Minibinder designs against 3-oxoacyl-[acyl-carrier protein] reductase

Target, bacterial 3-oxoacyl-[acyl-carrier protein] reductase: MQLTRSLAVSWAKDGVLANCILPGWVDTPLTRQAREDMPHLDERVTARTPLGRWAKPEEMAGTALFLASPAARFVTGTMIPVDGGYLMRG

Starting binder: GPQPAIIVFRDKDGNPIAEMIFKDINEKEEVVKRIAKFIEDPDNPEFEPGGKISKEMKERIRRVFGKFKSPIEAAEYIYNRFMEMIKSQ

Predicted starting complex, target first:
Amino acid sequence: MQLTRSLAVSWAKDGVLANCILPGWVDTPLTRQAREDMPHLDERVTARTPLGRWAKPEEMAGTALFLASPAARFVTGTMIPVDGGYLMRG
Amino acid sequence: GPQPAIIVFRDKDGNPIAEMIFKDINEKEEVVKRIAKFIEDPDNPEFEPGGKISKEMKERIRRVFGKFKSPIEAAEYIYNRFMEMIKSQ
């Protein structure tokens, strides 16, 4: 426990940053196959995603590029959903 | 069901170090093992295809994560931190 807190301070001081992206429902060959196998999946995803559609694969790239860029130099230890509002629907 | 995730490491100056794509962040052993592999061998092409991490950056990675007893222990720390944040959503 105490060692973990000390190392978190060292991590920041040495300038190693780590972040996580949580993609939502992305239109890929794999998920297109899943939609064929599960007849109600497409309707459920689009109804439960506030933006009303599947994401394109390239829509994950923008956030990844941001996190890897100097613009994100004060961003660390965070998790970013890129999901068209899916997690926050409610 | 599975939760896909992308873990991105970079230095404070904005130079990318690694990008790791996971089909399911809940598969702890697989995720921890891959992060540990990065800590042990940050030059591995699977983390930064076509590029090399500078000698200075390797020293920083070793300094930060060498304070743990092992790369696995360091990777577990990182994994647990992300899972805490995911659970707090």

All structures and effects on binding described here were computed, and none was measured in an experiment.

Design 1. A5L and D11M, made in the starting binder, were together predicted to boost binding. Both lay in the binder's first strand, where Ala5 and Asp11 had only grazed the target. Leu5 reached the target's Cys20 and Leu22, and Met11 met its Val16, so larger nonpolar side chains probably suited this greasy surface. This design became the template.

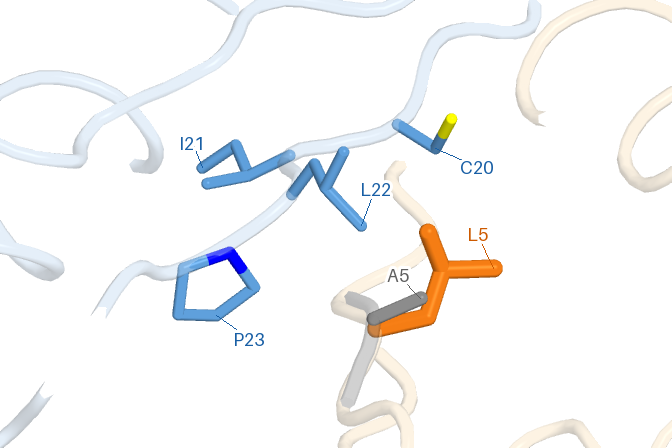
A5L beside target Cys20, Ile21, Leu22 and Pro23, with the old side chain gray, the new one orange and target residues blue. Each close-up shows one of several predicted models, with close polar atoms joined by dashes; some don't hold up in repeat predictions, and the text doesn't count them.

Design 2. The substitutions V8I, F68Y and Q89Y boosted predicted binding. Binder Ile8 kept the backbone hydrogen bond to target Asn19 and the contacts with Leu67 and Ala68, while extending to Ala64. At the binder's C terminus, Tyr89 added target Pro81 to the Met79 and Leu87 that glutamine had touched. The binder's loop residue 68 lost its contact with target Leu7. Fuller nonpolar contact at 8 and 89 may have supplied the gain, though neither was tested alone. All three entered the template.

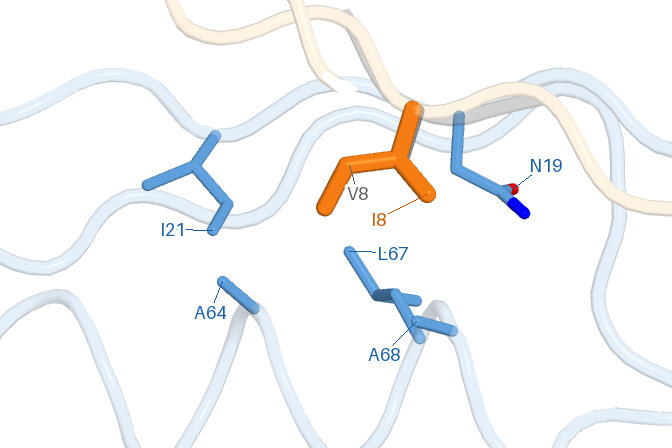
V8I with target Asn19, Ile21, Ala64, Leu67 and Ala68.

Design 3. P2S, M11D and M85Q were predicted to diminish binding sharply. Binder residue 2 made no lasting contact in either form, and Asp11 gave up target Val16. In the binder's third helix, Met85 had rested against target Gly77 and Thr78, whereas Gln85 hydrogen-bonded to the Gly77 backbone. The new bond apparently did not offset the lost nonpolar contact, and the template was retained.

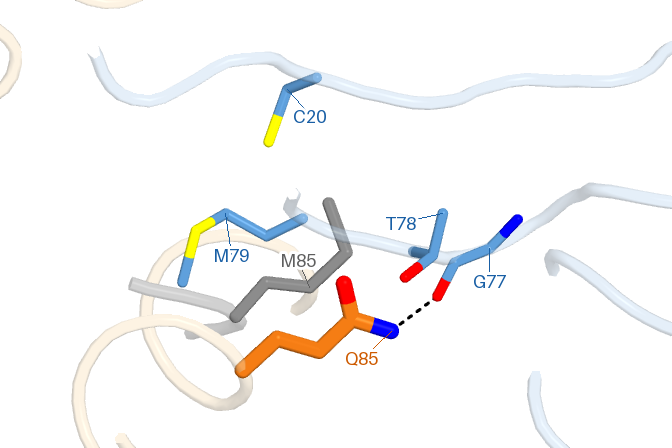
M85Q near target Cys20, Gly77, Thr78 and Met79.

Design 4. With F9I and R10K in the first strand, predicted binding diminished. Binder Phe9 had touched target Trp11 and Ala18, but isoleucine hardly reached the surface. Binder Lys10 preserved the backbone pairing with target Leu17 but lacked arginine's hydrogen bonds to the backbone of Ala68 and Ser69. Either the ring or the guanidinium group could have been missed, and neither substitution was kept.

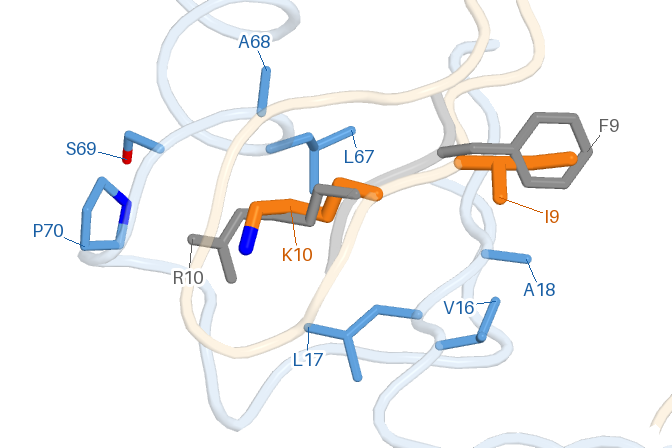
F9I and R10K with target Val16 to Ala18 and Leu67 to Pro70.

Design 5. M85E alone was predicted to diminish binding. Glutamate lost the binder methionine's close fit against target Gly77 and Thr78 and only brushed Gly77 and Met79. In this template, the charged side chain seemed to find nothing to replace that contact, so Met85 stayed.

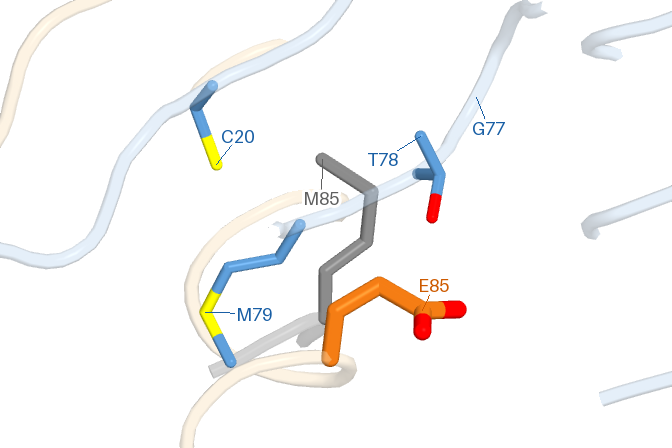
M85E near target Cys20, Gly77, Thr78 and Met79.

Design 6. Q3F, in the binder's N-terminal loop, diminished predicted binding. Glutamine and phenylalanine both lay against target Leu22, so the contacts did not explain the result. The template was unchanged.

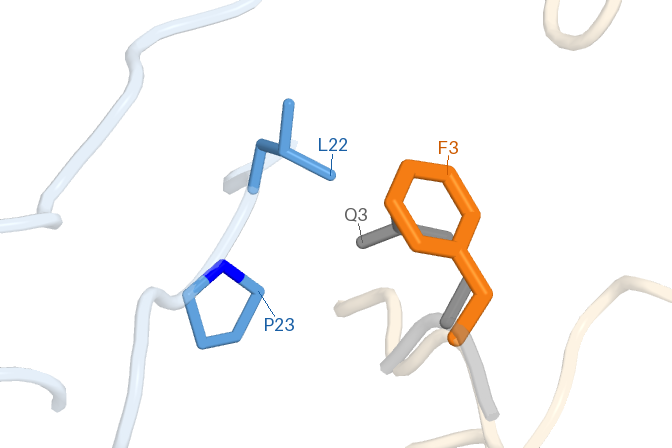
Q3F beside target Leu22 and Pro23.

Design 7. Combining R10Y, P16S and R81K was predicted to diminish binding greatly. Binder Tyr10 kept its strand pairing but, like lysine, made no hydrogen bonds to the backbone of target Ala68 and Ser69. Binder Ser16 lost proline's contact with Ala68, and Lys81, in the third helix, lost arginine's contact with target Leu7. Loosening the hold around Ala68 from two positions may have been especially costly. The design was dropped.

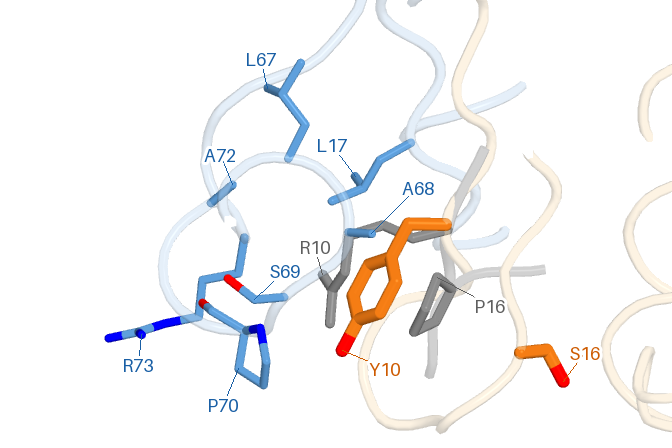
R10Y and P16S with target Leu17, Leu67 to Pro70, Ala72 and Arg73.

Design 8. I6D, R10D and M11S also greatly diminished predicted binding. The binder could no longer be placed reliably, so its new contacts were unknown. In the template, Ile6 had paired with target Ile21 and touched Pro23 and Met60, Arg10 had bonded to the backbone of target Ala68 and Ser69, and Met11 had covered target Val16. Charged and small polar groups were probably a poor match for these surfaces, and none was carried forward.

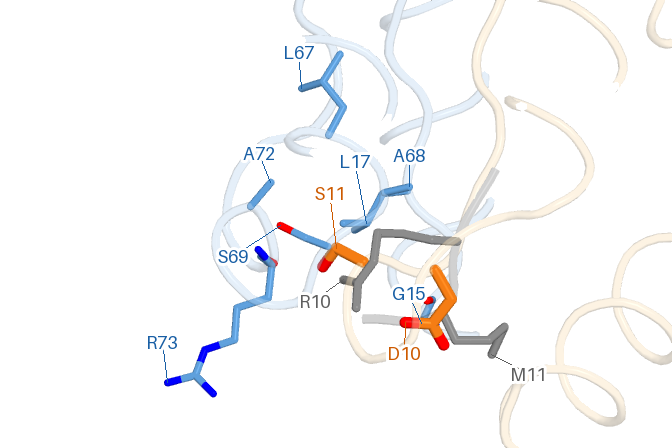
R10D and M11S with target Gly15, Leu17, Leu67 to Ser69, Ala72 and Arg73.

Design 9. R81W left predicted binding essentially unchanged. Binder Arg81 had touched target Leu7, while tryptophan spread across Thr4, Ala8, Trp11, Ala18 and Gly77. Binder Phe9 meanwhile lost its contact with target Trp11. The wider footprint brought no clear benefit by itself, and the template kept arginine.

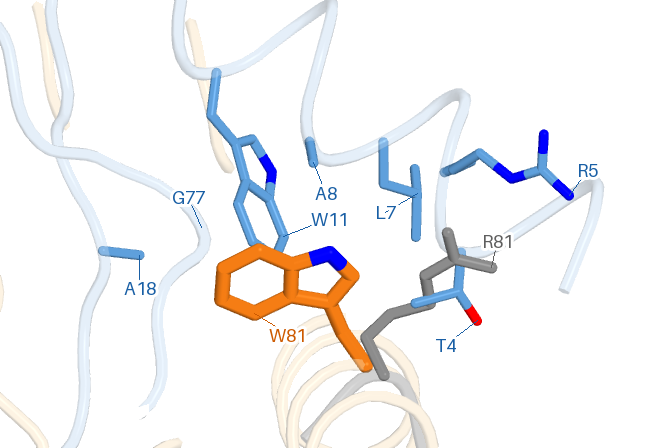
R81W among target Thr4, Arg5, Leu7, Ala8, Trp11, Ala18 and Gly77.

Design 10. R81K, F82V and Y89Q, all near the binder's C terminus, were predicted to diminish binding. Lys81 still touched target Leu7 this time. Binder Val82 kept only Cys20 of phenylalanine's target partners, losing Leu7 and Asn19, and Gln89 merely skimmed the target's Met79, Pro81 and Leu87. Removing the aromatic rings probably left these surfaces less well covered. The template stood.

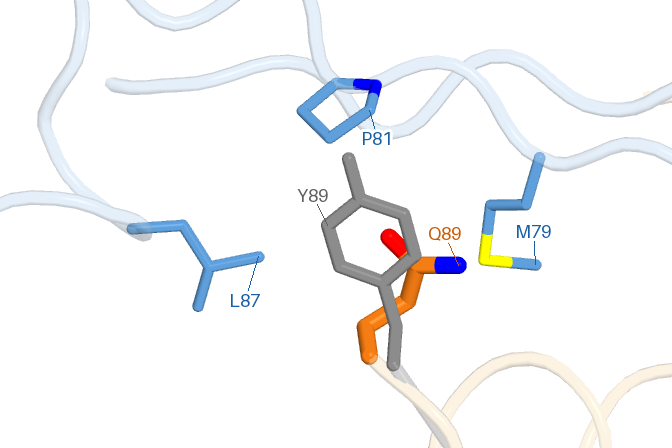
Y89Q with target Met79, Pro81 and Leu87.

Design 11. M11D, now tested singly, diminished predicted binding. The binder again lost its contact with target Val16, and neighboring Arg10 lost its hydrogen bond to the backbone of target Ala68. This suggested that methionine had contributed in design 1 and that its removal explained part of design 3. Met11 was retained.

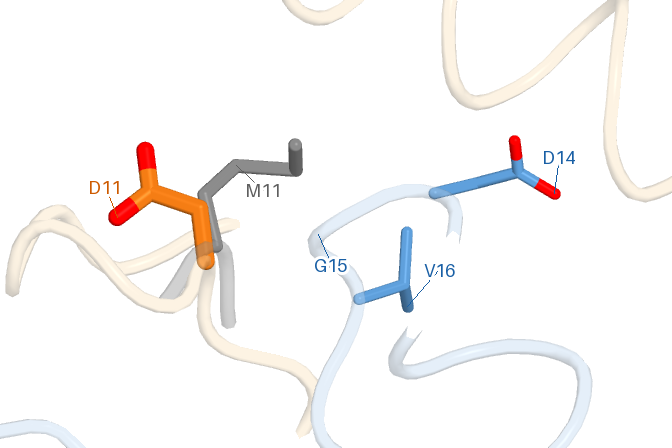
M11D beside target Asp14, Gly15 and Val16.

Design 12. A steep drop in predicted binding followed P4N, R60M and Y89V. No dependable binding arrangement emerged. In the template, binder Pro4 had sat against target Pro23, and Tyr89 against target Met79, Pro81 and Leu87, while Arg60 in the binder's second helix had only approached target Asp14. Weakening both ends of the chain was a plausible cause, but the substitutions could not be separated. All were discarded.

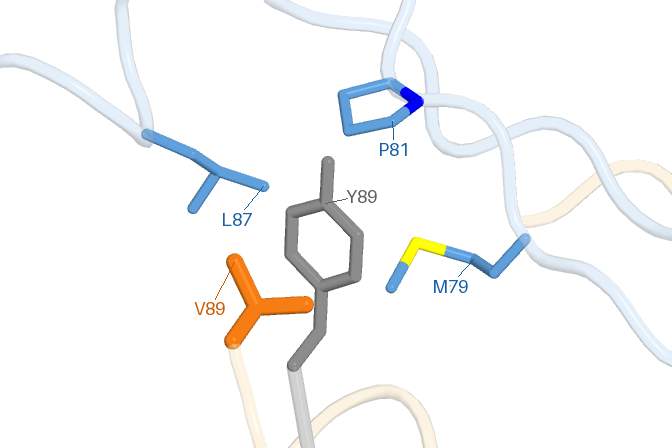
Y89V with target Met79, Pro81 and Leu87.

Design 13. M57A, R81W and M85E together were predicted to boost binding. Residue 57, in the binder's second helix, had no stable target contact before or after. Binder Trp81 lay against target Thr4, Trp11, Ala18 and Gly77, and now also Asn19 and Cys20, while Glu85 shifted onto target Met79. Elsewhere, binder Arg60 hydrogen-bonded to the backbone of target Gly15, and Ile17 took over from Met11 against target Val16.

Since R81W alone had been neutral and M85E alone unfavorable, the gain depended on the combination or on M57A. One possibility was that removing Met85 let the tryptophan settle closer to the target's strand. This design became the template.

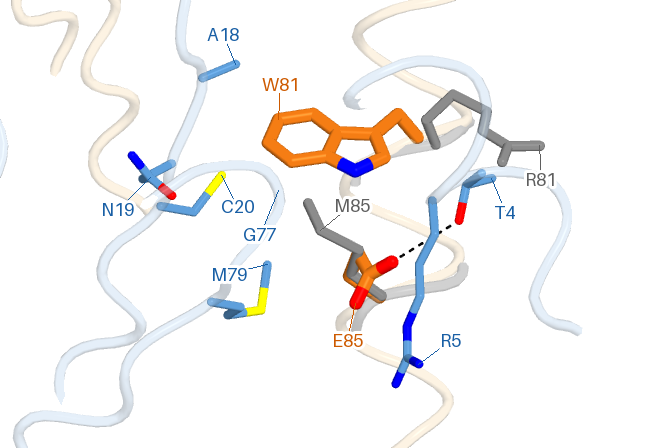
R81W and M85E with target Thr4, Arg5, Ala18 to Cys20, Gly77 and Met79.

Design 14. R60K was predicted to diminish binding. Binder Arg60 had bonded to the backbone of target Gly15 and lain along Gly15 and Val16, but lysine made only glancing contact with Asp14. Binder Trp81 also drew away from target Asn19 and Cys20. Positive charge alone seemed insufficient here, and arginine was kept.

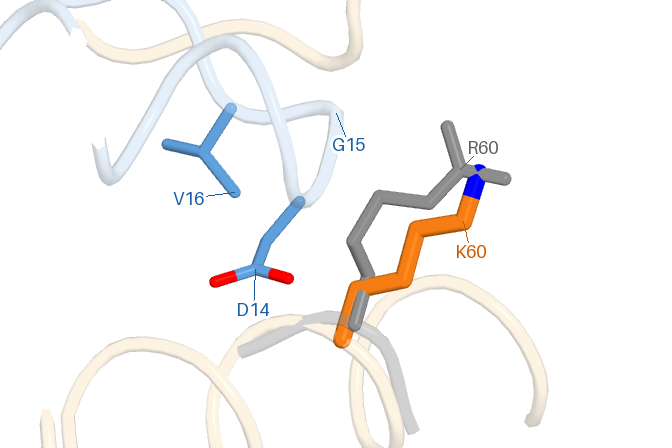
R60K near target Asp14, Gly15 and Val16.

Design 15. R63T, in the binder's second helix, boosted predicted binding. Arginine had hydrogen-bonded to the backbone of target Asp14, and the shorter threonine simply rested against that residue. Binder Lys67 also lost its hydrogen bond to target Ser10. These contacts offered no clear reason for the gain. Thr63 joined the template.

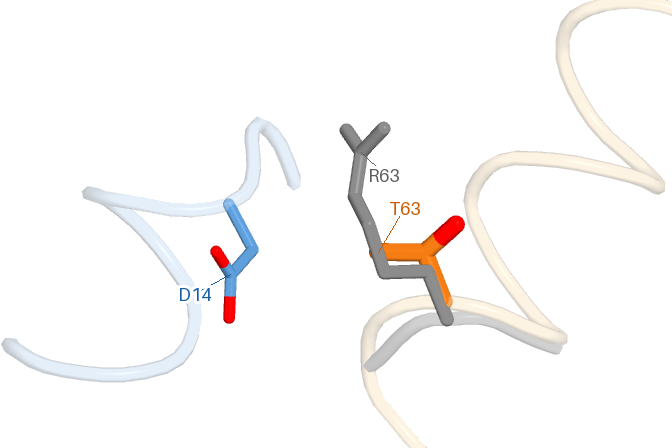
R63T beside target Asp14.

Design 16. L5K, I6M and E85N were predicted to diminish binding markedly. Binder Lys5 still touched target Leu22 but lost Cys20, Met6 kept its pairing with target Ile21, and Asn85 slipped away from target Met79. Binder Pro4 also lost contact with target Pro23. A charge on this nonpolar stretch may have unsettled the start of the strand, though no substitution was isolated. The template was retained.

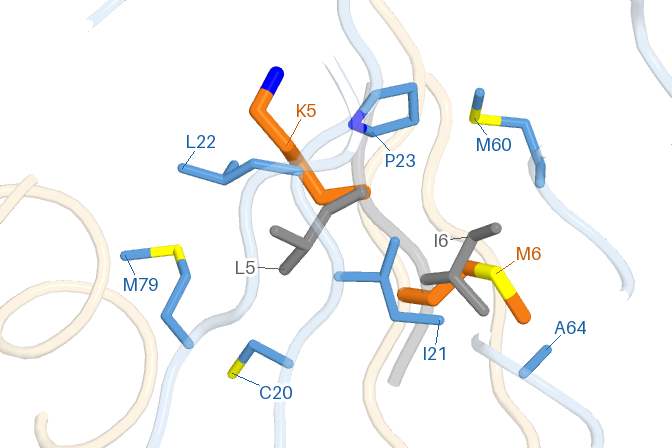
L5K and I6M with target Cys20 to Pro23, Met60, Ala64 and Met79.

Design 17. F65D, E84Y and E85M diminished predicted binding severely. The binder's position became uncertain, leaving only the old contacts to judge by. Binder Phe65 had lain against target Trp11, Glu84 against target Thr4, and Glu85 against target Met79. Methionine had been accommodated at 85 in earlier templates, so placing aspartate beside the target's tryptophan was a likelier, though unproven, cause. None was kept.

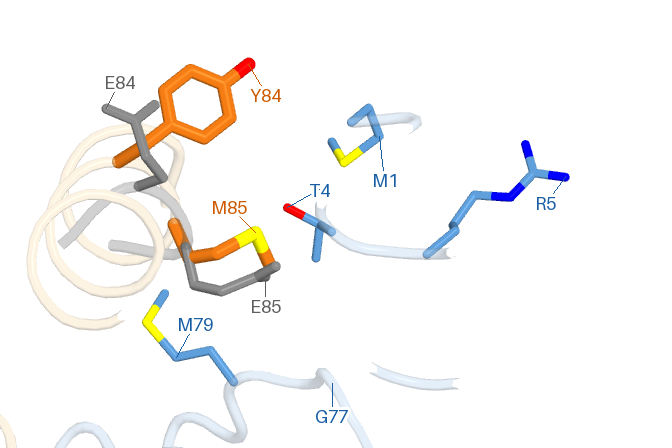
E84Y and E85M with target Met1, Thr4, Arg5, Gly77 and Met79.

Design 15 was the best overall and was predicted to bind far better than the starting binder, with a confidently modelled interface. It carried A5L, V8I, D11M, M57A, R63T, F68Y, R81W, M85E and Q89Y.

Final binder: GPQPLIIIFRMKDGNPIAEMIFKDINEKEEVVKRIAKFIEDPDNPEFEPGGKISKEAKERIRTVFGKYKSPIEAAEYIYNWFMEEIKSY

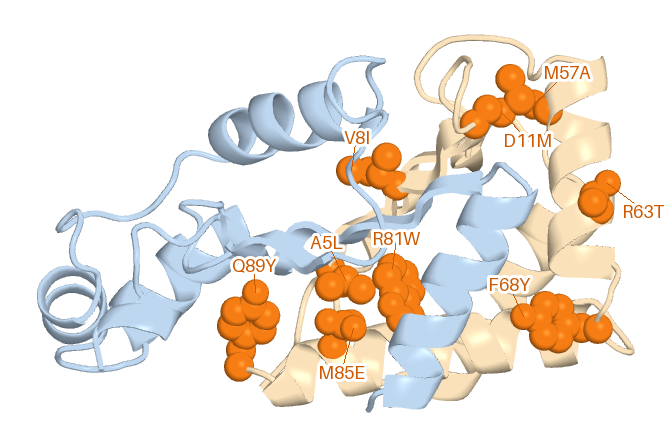
The final complex, with the target pale blue, the binder pale orange and side chains that differ from the start shown as orange spheres.

The predictions favored a binder strand paired with the target's backbone, joining binder residues 6, 8, 10 and 12 to target Ile21, Asn19, Leu17 and Gly15. Along it, they favored nonpolar side chains at binder positions 5, 6, 8 and 11, with phenylalanine at 9. Arginine was preferred at binder position 10, where it bonded to the backbone of target Ala68 and Ser69, and at 60, beside target Gly15 and Val16. Threonine was preferred to arginine at 63.

On the binder's helical side, the best model placed Val64, Phe65, Ile78 and Trp81 around target Trp11, and Tyr89 over target Met79, Pro81 and Leu87. Trp81 and Glu85 were favored only together and alongside Ala57. The predictions argued against aspartate at 11, lysine at 60 and phenylalanine at 3. With less certainty, because the substitutions came in groups, they also disfavored replacing Arg10, shrinking the binder's aromatic side chains, and putting charges at 5, 6 or 65, which faced nonpolar parts of the target.